The target is a YlbF family regulator from Enterococcus, and the sequence shown may be only one domain of it.
Target sequence: MIYDEAFFEIEDQIDSLVTVIKASETCRNYQIAKQTMHQDPVAQELMRTFSEKKLDFERIEAYGAYAPDFKEKKRAMRTAKRQLDLNEQVSEYRWSETQLQRLLDELTVAISTCFSPTVKVDAGSPFFQSKSSCGGNCHARG
Starting binder, a 76-residue minibinder and the first reference: METAEELIREQAEELAEKLRALFRRFGVEEDAEFPPDFLREVLWSGVEHGSEDAAEEFVEALRAFGRFGAREEDDE

Predicted structure:
Amino acid sequence: MIYDEAFFEIEDQIDSLVTVIKASETCRNYQIAKQTMHQDPVAQELMRTFSEKKLDFERIEAYGAYAPDFKEKKRAMRTAKRQLDLNEQVSEYRWSETQLQRLLDELTVAISTCFSPTVKVDAGSPFFQSKSSCGGNCHARG
Amino acid sequence: METAEELIREQAEELAEKLRALFRRFGVEEDAEFPPDFLREVLWSGVEHGSEDAAEEFVEALRAFGRFGAREEDDE
Repeated sequence: MIYDEAFFEIEDQIDSLVTVIKASETCRNYQIAKQTMHQDPVAQELMRTFSEKKLDFERIEAYGAYAPDFKEKKRAMRTAKRQLDLNEQVSEYRWSETQLQRLLDELTVAISTCFSPTVKVDAGSPFFQSKSSCGGNCHARG
Repeated sequence: METAEELIREQAEELAEKLRALFRRFGVEEDAEFPPDFLREVLWSGVEHGSEDAAEEFVEALRAFGRFGAREEDDE
């Protein structure tokens, strides 16, 4: 109760941080790649095929050697997964998701470090190195 | 040649400052850990589903933490 305004300020600050993240190239690339993959009929068919082959294999997986089609269904699932993983839209989505994941991980570490300034964090990222360190070239990003 | 990294850094530092101020008012030790996995999930949820629900979930966790740490004597 006595901290209600502080909680609203934190809520607003989270909204502001998310807004800036969403305007970044990293997040824009992710959202474009996600939407492109979701709307691409080939990628969606590959996802559906993999899900179906995965379910087919899972239905018989417990019977293992007793299932007459065990090897065939396992191979079908793995082939469908390979075709899905090789799809360009799926690959672009996964790459952009990984970049966004890295950004969010770096932000989370940096925020924790600022909260507990005695804890040094080795994130390996140019975004949020120690405030005392001079990166100088942090705005050079591809 | 402004970068989104500078803007993001500024907003992240503002959030960290507000969290530190809040936890000081709770009376929590400076070395108390904030769960980084939870914040990461909040930020992901904000990106995917909009920040309103994600921010509310985070604040509810902070309220519970504040009740627990600052008001445990009131729950007798």
Every structure and every outcome here is computed: each effect is a model's estimate of how good the interface looks, and no experiment has tested any of them.

The first mutant combines D31F and E52N, and it ranks about level with the reference. Binder residue D31 sits in the loop after helix 1 and has no steady target contact, either as D or as F. E52, near the start of helix 3, only grazes target D15, and so does N52. Side chains that do little at the interface probably leave little to lose. Binder W44 drops its H-bond to target Q101, without a visible penalty. The reference stays as it was.

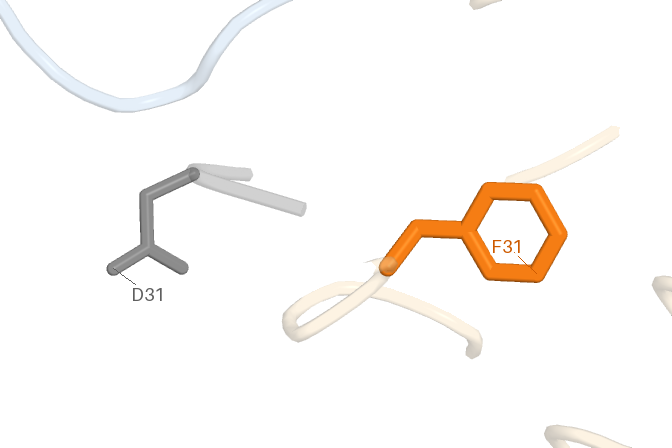
Close-up of D31F, with the old side chain in gray and the new one in orange; target residues would be blue, but none is close enough to be drawn. The close-ups each come from a single predicted structure, whose polar contacts are dashed; the description keeps to bonds found in a majority of the models.

The next mutant carries A4N, F23W and L43I, and it ranks worse than the reference. On helix 1, N4 still touches target S24 and W23 still touches target F115. The clearer change is on helix 2, where L43 packs against target L17 and L104 but I43 keeps only L104. That lost nonpolar contact may contribute, though W44 also loses its H-bond to Q101 and the three substitutions are not separated. The reference is unchanged.

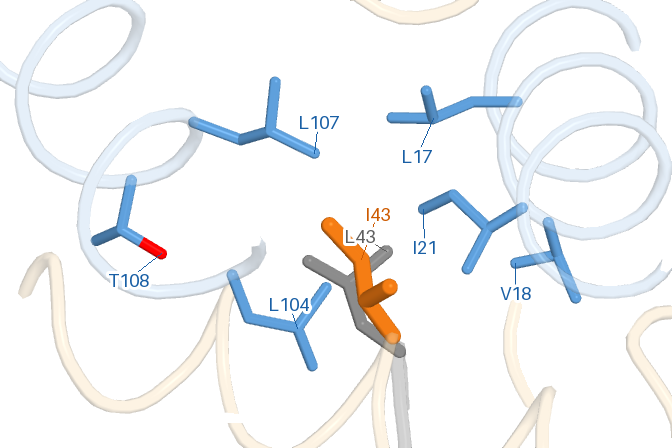
Close-up of L43I with target residues L17, V18, I21, L104, L107 and T108.

D31R, S51D and R63K come together in the third mutant, which is predicted to be neutral. R31 still finds no steady partner. On helix 3, S51 gives up an H-bond to target D15 and its packing on D15 and V18; D51 holds no steady contact, plausibly because two acids repel. R63 loses its salt bridge with target D4, while K63 touches M1 and F7. Binder V47 gains contact with target I21 and K22, but the contacts don't settle why the losses cost so little. The reference stands.

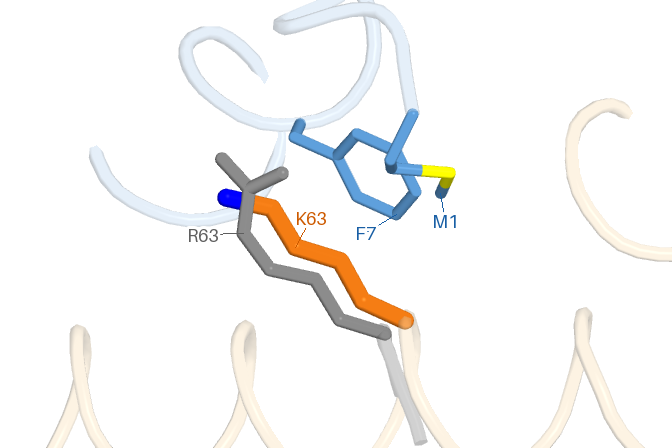
Close-up of R63K with target residues M1 and F7.

Q11L and L19V, both on helix 1, make up the following mutant, which underperforms the reference in silico. The side chain of Q11 H-bonds to target Q13; L11 packs on S16, L17 and V20, and only its backbone bonds to Q13. L19 packs on target I10, whereas the smaller V19 touches F115 instead. Losing a polar partner for Q13 may hurt, but L19V could equally be responsible. Even a new salt bridge between binder R25 and target D4 does not bring the mutant level. The reference remains.

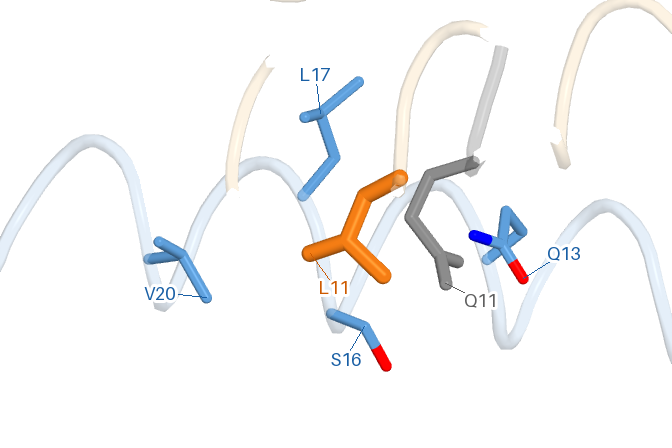
Close-up of Q11L with target residues Q13, S16, L17 and V20.

The next mutant joins A16G on helix 1 to L39I on helix 2, and it outperforms the reference in silico. A16 packs on target I111 and C114; G16, with no side chain to offer, only skims them and F115. L39 packs on T108 and I111, and I39 keeps both while adding F115. The extra nonpolar contact at I39 is a plausible source of the predicted gain, but A16G is not tested alone. Both substitutions carry forward into a new reference.

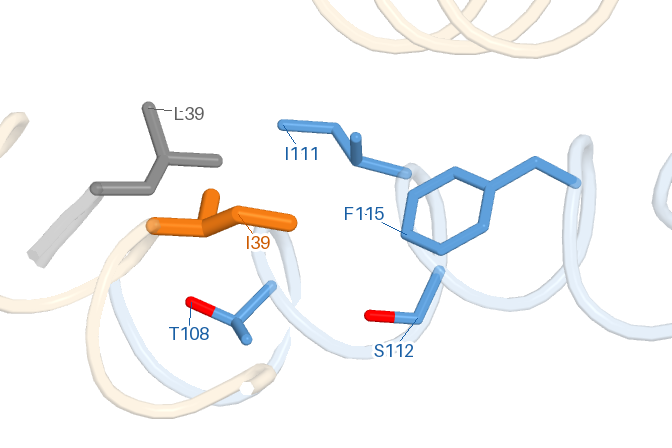
Close-up of L39I with target residues T108, I111, S112 and F115.

L7Y and L43M are tried on this new reference, and the result is no clear change. On helix 1, Y7 keeps the contact L7 makes with target V20. On helix 2, M43 holds L17 and L104 and also reaches I21 and L107. M is nonpolar like L, which may be why the swap is tolerated, yet the added contacts bring no predicted gain. The reference is kept.

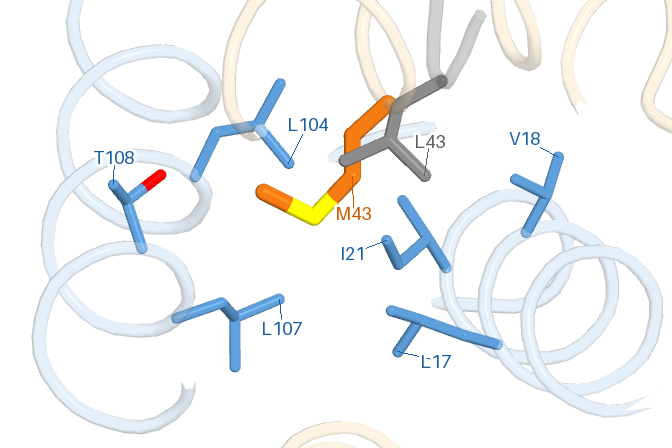
Close-up of L43M with target residues L17, V18, I21, L104, L107 and T108.

Next come D31E and E33K in the loop, with I39S on helix 2; together they are expected to hurt. E33 packs on target K120, and K33 loses that contact. I39 packs on T108, I111 and F115, while S39 scarcely meets T108 and I111. A small polar side chain is probably a poor match for this largely nonpolar patch, although the loop substitutions may share the blame. The reference does not move.

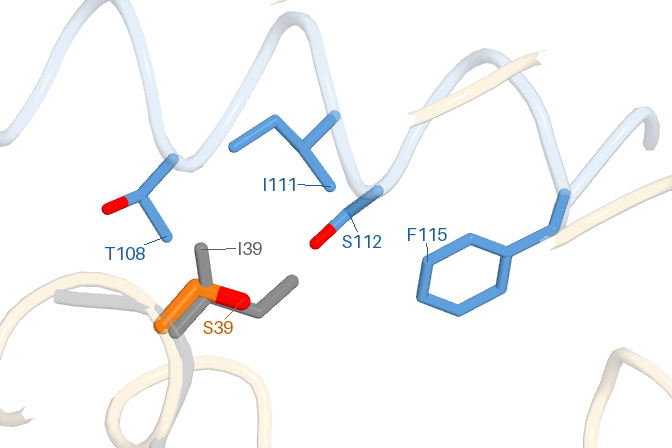
Close-up of I39S with target residues T108, I111, S112 and F115.

E14N, L15D and E56N form a mutant that is predicted to destabilize the complex strongly. L15, on helix 1, packs on target Q13, I14 and I111; D15 barely meets Q13, S16 and L17. Putting a charge where a nonpolar side chain was packed is the likeliest reason for so large a predicted loss. N14 also loses E14's contact with Q13, and N56 on helix 3 drops a faint contact with E11, so the loss can't be pinned on one residue. The reference holds.

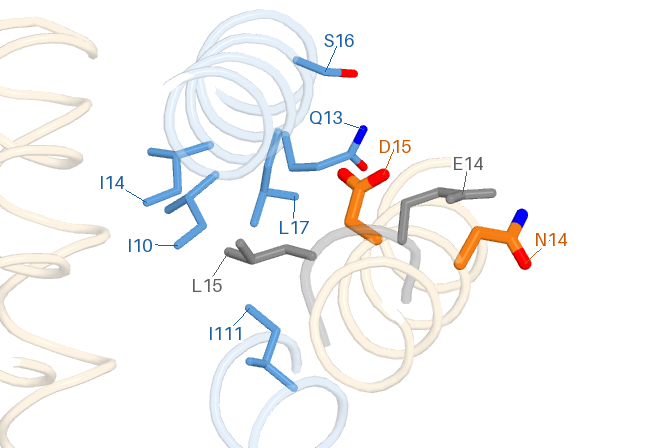
Close-up of L15D and E14N with target residues I10, Q13, I14, S16, L17 and I111.

L15W, R20L and F26W, all on helix 1, give a mutant that ranks about the same as the reference. W15 keeps Q13, I14 and I111 and adds L17. L20 trades C114 for T118 while holding F115, and W26 keeps F7 but lets go of Y3. Since W15 is still bulky and largely nonpolar, it may suit the same surface as L15. The reference carries on.

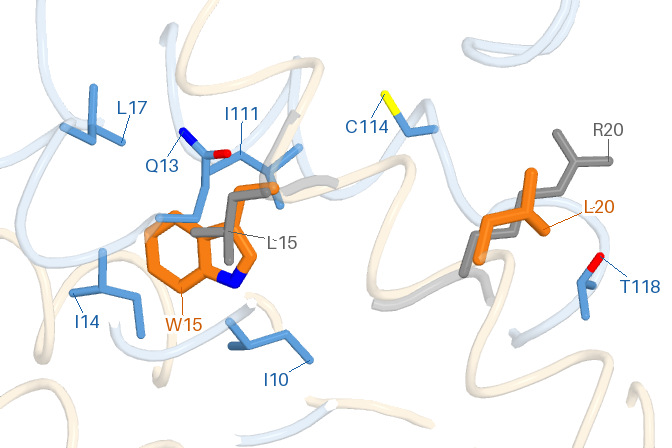
Close-up of L15W and R20L with target residues I10, Q13, I14, L17, I111, C114 and T118.

The mutant with L22V, E33Y and V59F is a predicted loss. On helix 1, V22 keeps target I10 but loses F7, perhaps because it is smaller than L22. In the loop, Y33 gives up K120 and only grazes V119. On helix 3, F59 holds F7 and E11 and adds I10, yet nearby L62 loses F7 and A55 loses I14. No single substitution can be blamed. The reference is retained.

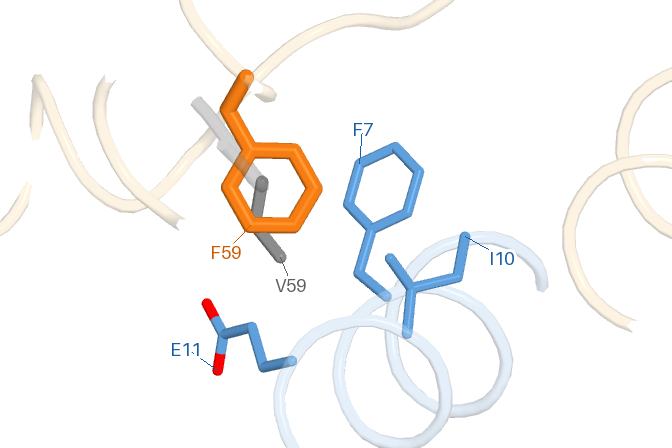
Close-up of V59F with target residues F7, I10 and E11.

A12Y, D31W and S51N are combined next, and this mutant also ranks worse. All three gain contacts: Y12 on helix 1 reaches L107, A110 and C114, though it loses L17; W31 packs on S112 and F115; N51 H-bonds to D15, T19 and K22. More contacts plainly do not guarantee a better prediction. Y12 is far bulkier than A12 and may crowd its surroundings, as binder L7 loses V20 and R20 loses C114. The reference stays.

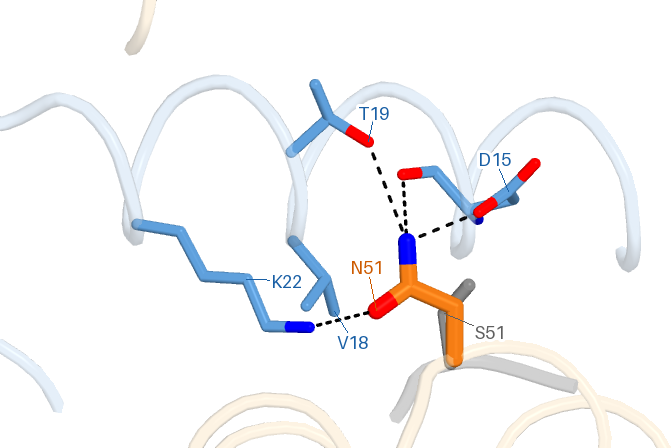
Close-up of S51N with target residues D15, V18, T19 and K22.

G16P on helix 1 and W44F on helix 2 make a mutant with a large predicted loss. P16 touches the target as lightly as G16 does. W44 packs on Y30, E97, L100, Q101 and L104 and H-bonds to Q101; F44 keeps only Y30, L100 and L104. F has no polar group to replace that H-bond, which may matter, but proline also tends to disrupt helices, and the pair is never split. The reference is unaltered.

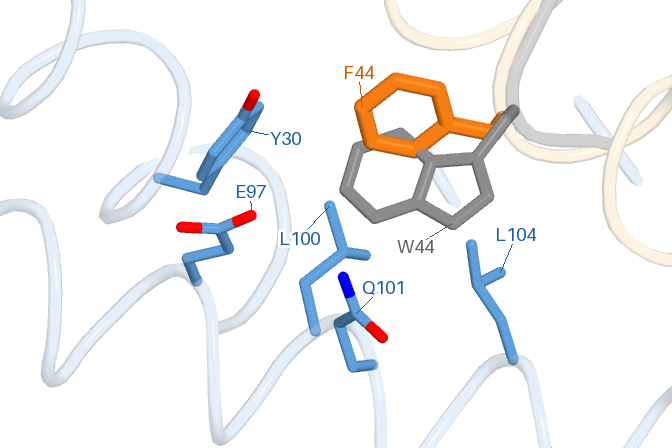
Close-up of W44F with target residues Y30, E97, L100, Q101 and L104.

Three more helix 1 substitutions, E14K, R20K and R25A, are predicted to stabilize the complex. K14 still packs on target Q13, and K20 still packs on C114 and F115. A25 keeps Y3, now with a backbone H-bond to it, but loses R25's H-bond to the backbone of I2. Elsewhere, binder K18 forms a salt bridge with target E9, and D31 gains H-bonds to S116 and T118. These new polar links may help, though the contacts don't show which substitution matters. All three carry forward, giving a new reference.

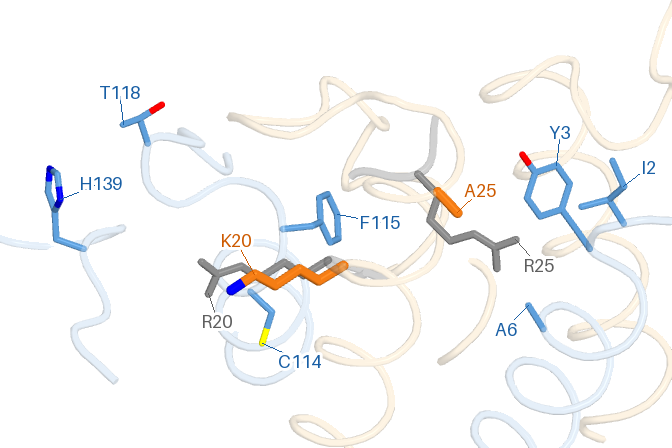
Close-up of R20K and R25A with target residues I2, Y3, A6, C114, F115, T118 and H139.

F26Y, R40F and F68E go onto that reference, and the prediction hardly shifts. Y26 keeps target Y3 but loses F7. On helix 2, R40 has a salt bridge with D105; F40 instead packs on L104, D105 and F128, so nonpolar contact may offset the lost charge pair. Residue 68, in the loop near the binder's end, touches nothing steadily either way. The reference persists.

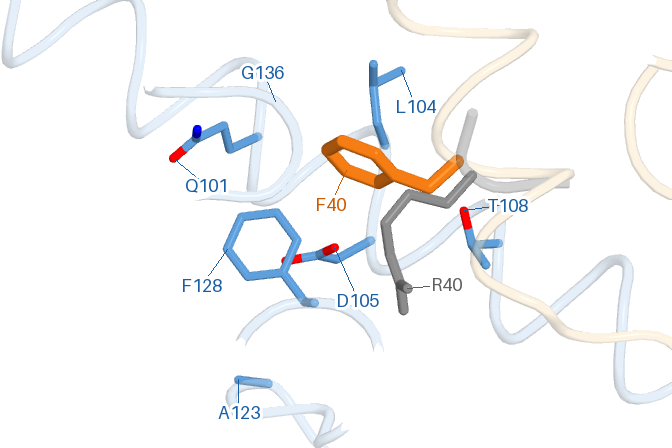
Close-up of R40F with target residues Q101, L104, D105, T108, A123, F128 and G136.

With D31E, G46A and V59L, the mutant underperforms the reference. D31 H-bonds to S116 and T118, but E31, one carbon longer, only brushes T118. A46 on helix 2 adds packing on V18, and L59 on helix 3 adds I10. Losing the D31 bonds may outweigh those gains, but the substitutions are not separated. The reference is untouched.

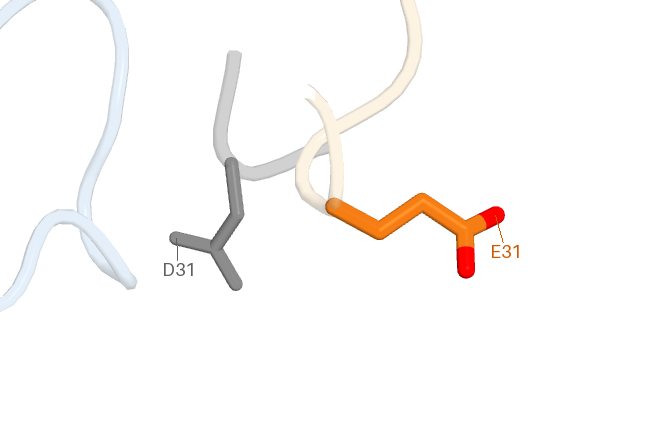
Close-up of D31E, where no target residue is close enough to be drawn.

F26Y returns, this time with only G46A, and the pair is expected to hurt. Y26 again loses F7, and A46 again packs on V18. D31, though not substituted, loses its H-bonds to S116 and T118. F26Y was neutral in other company, so G46A is the likelier suspect, but not a proven one. The reference stays in place.

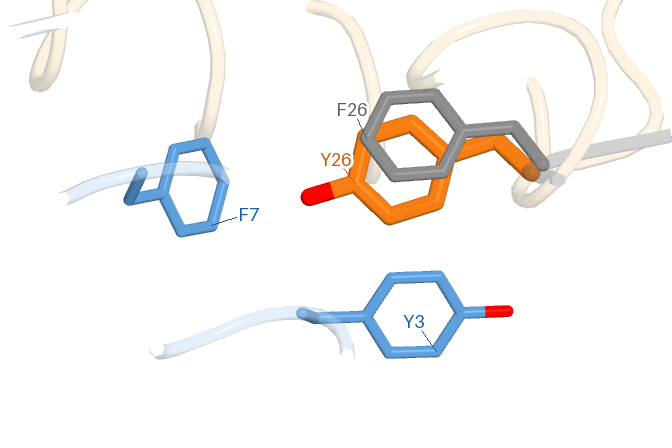
Close-up of F26Y with target residues Y3 and F7.

The best design overall is therefore the one carrying A16G, L39I, E14K, R20K and R25A, and it ranks better than the starting binder.
Final binder sequence: METAEELIREQAEKLGEKLKALFRAFGVEEDAEFPPDFIREVLWSGVEHGSEDAAEEFVEALRAFGRFGAREEDDE

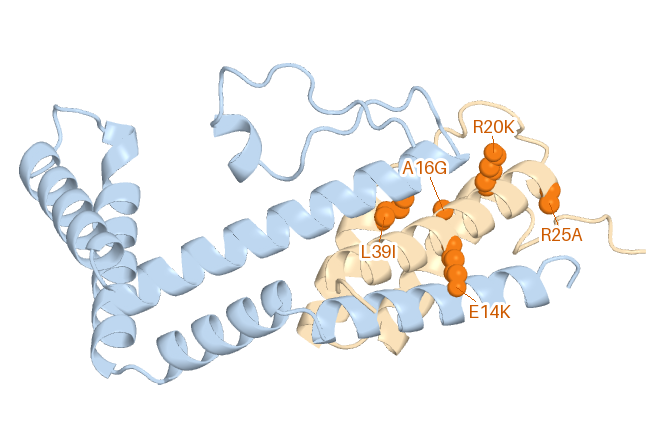
The whole final complex, with the target in pale blue, the binder in pale orange, and the side chains that differ from the start as orange spheres.

Taken together, the predictions favor a binder that offers this target a mostly nonpolar face with a few well-placed polar groups. On helix 1, position 15 wants a large nonpolar side chain: L and W hold up, while D appears in a severe loss. On helix 2, position 39 favors I over S for packing on T108, I111 and F115, and position 43 accepts L or M, with I in doubt. W44 is best kept for its broad packing and its link to Q101, although that H-bond alone is not decisive, since it also disappears in neutral mutants.

Small residues suit positions 12, 16 and 46; Y12, P16 and A46 all occur in losing mutants, always with partners. V59 is also safest left alone, as both F and L appear in losses. Among polar positions, K18 can pair with E9 and D31 can bond to S116 and T118, while R40 and R63 tolerate change despite their salt bridges. The things to avoid are charge in the nonpolar patches, proline within helix 1, and the assumption that more contacts mean a better binder. Most of these lessons come from combined substitutions, so single changes would be the natural next test.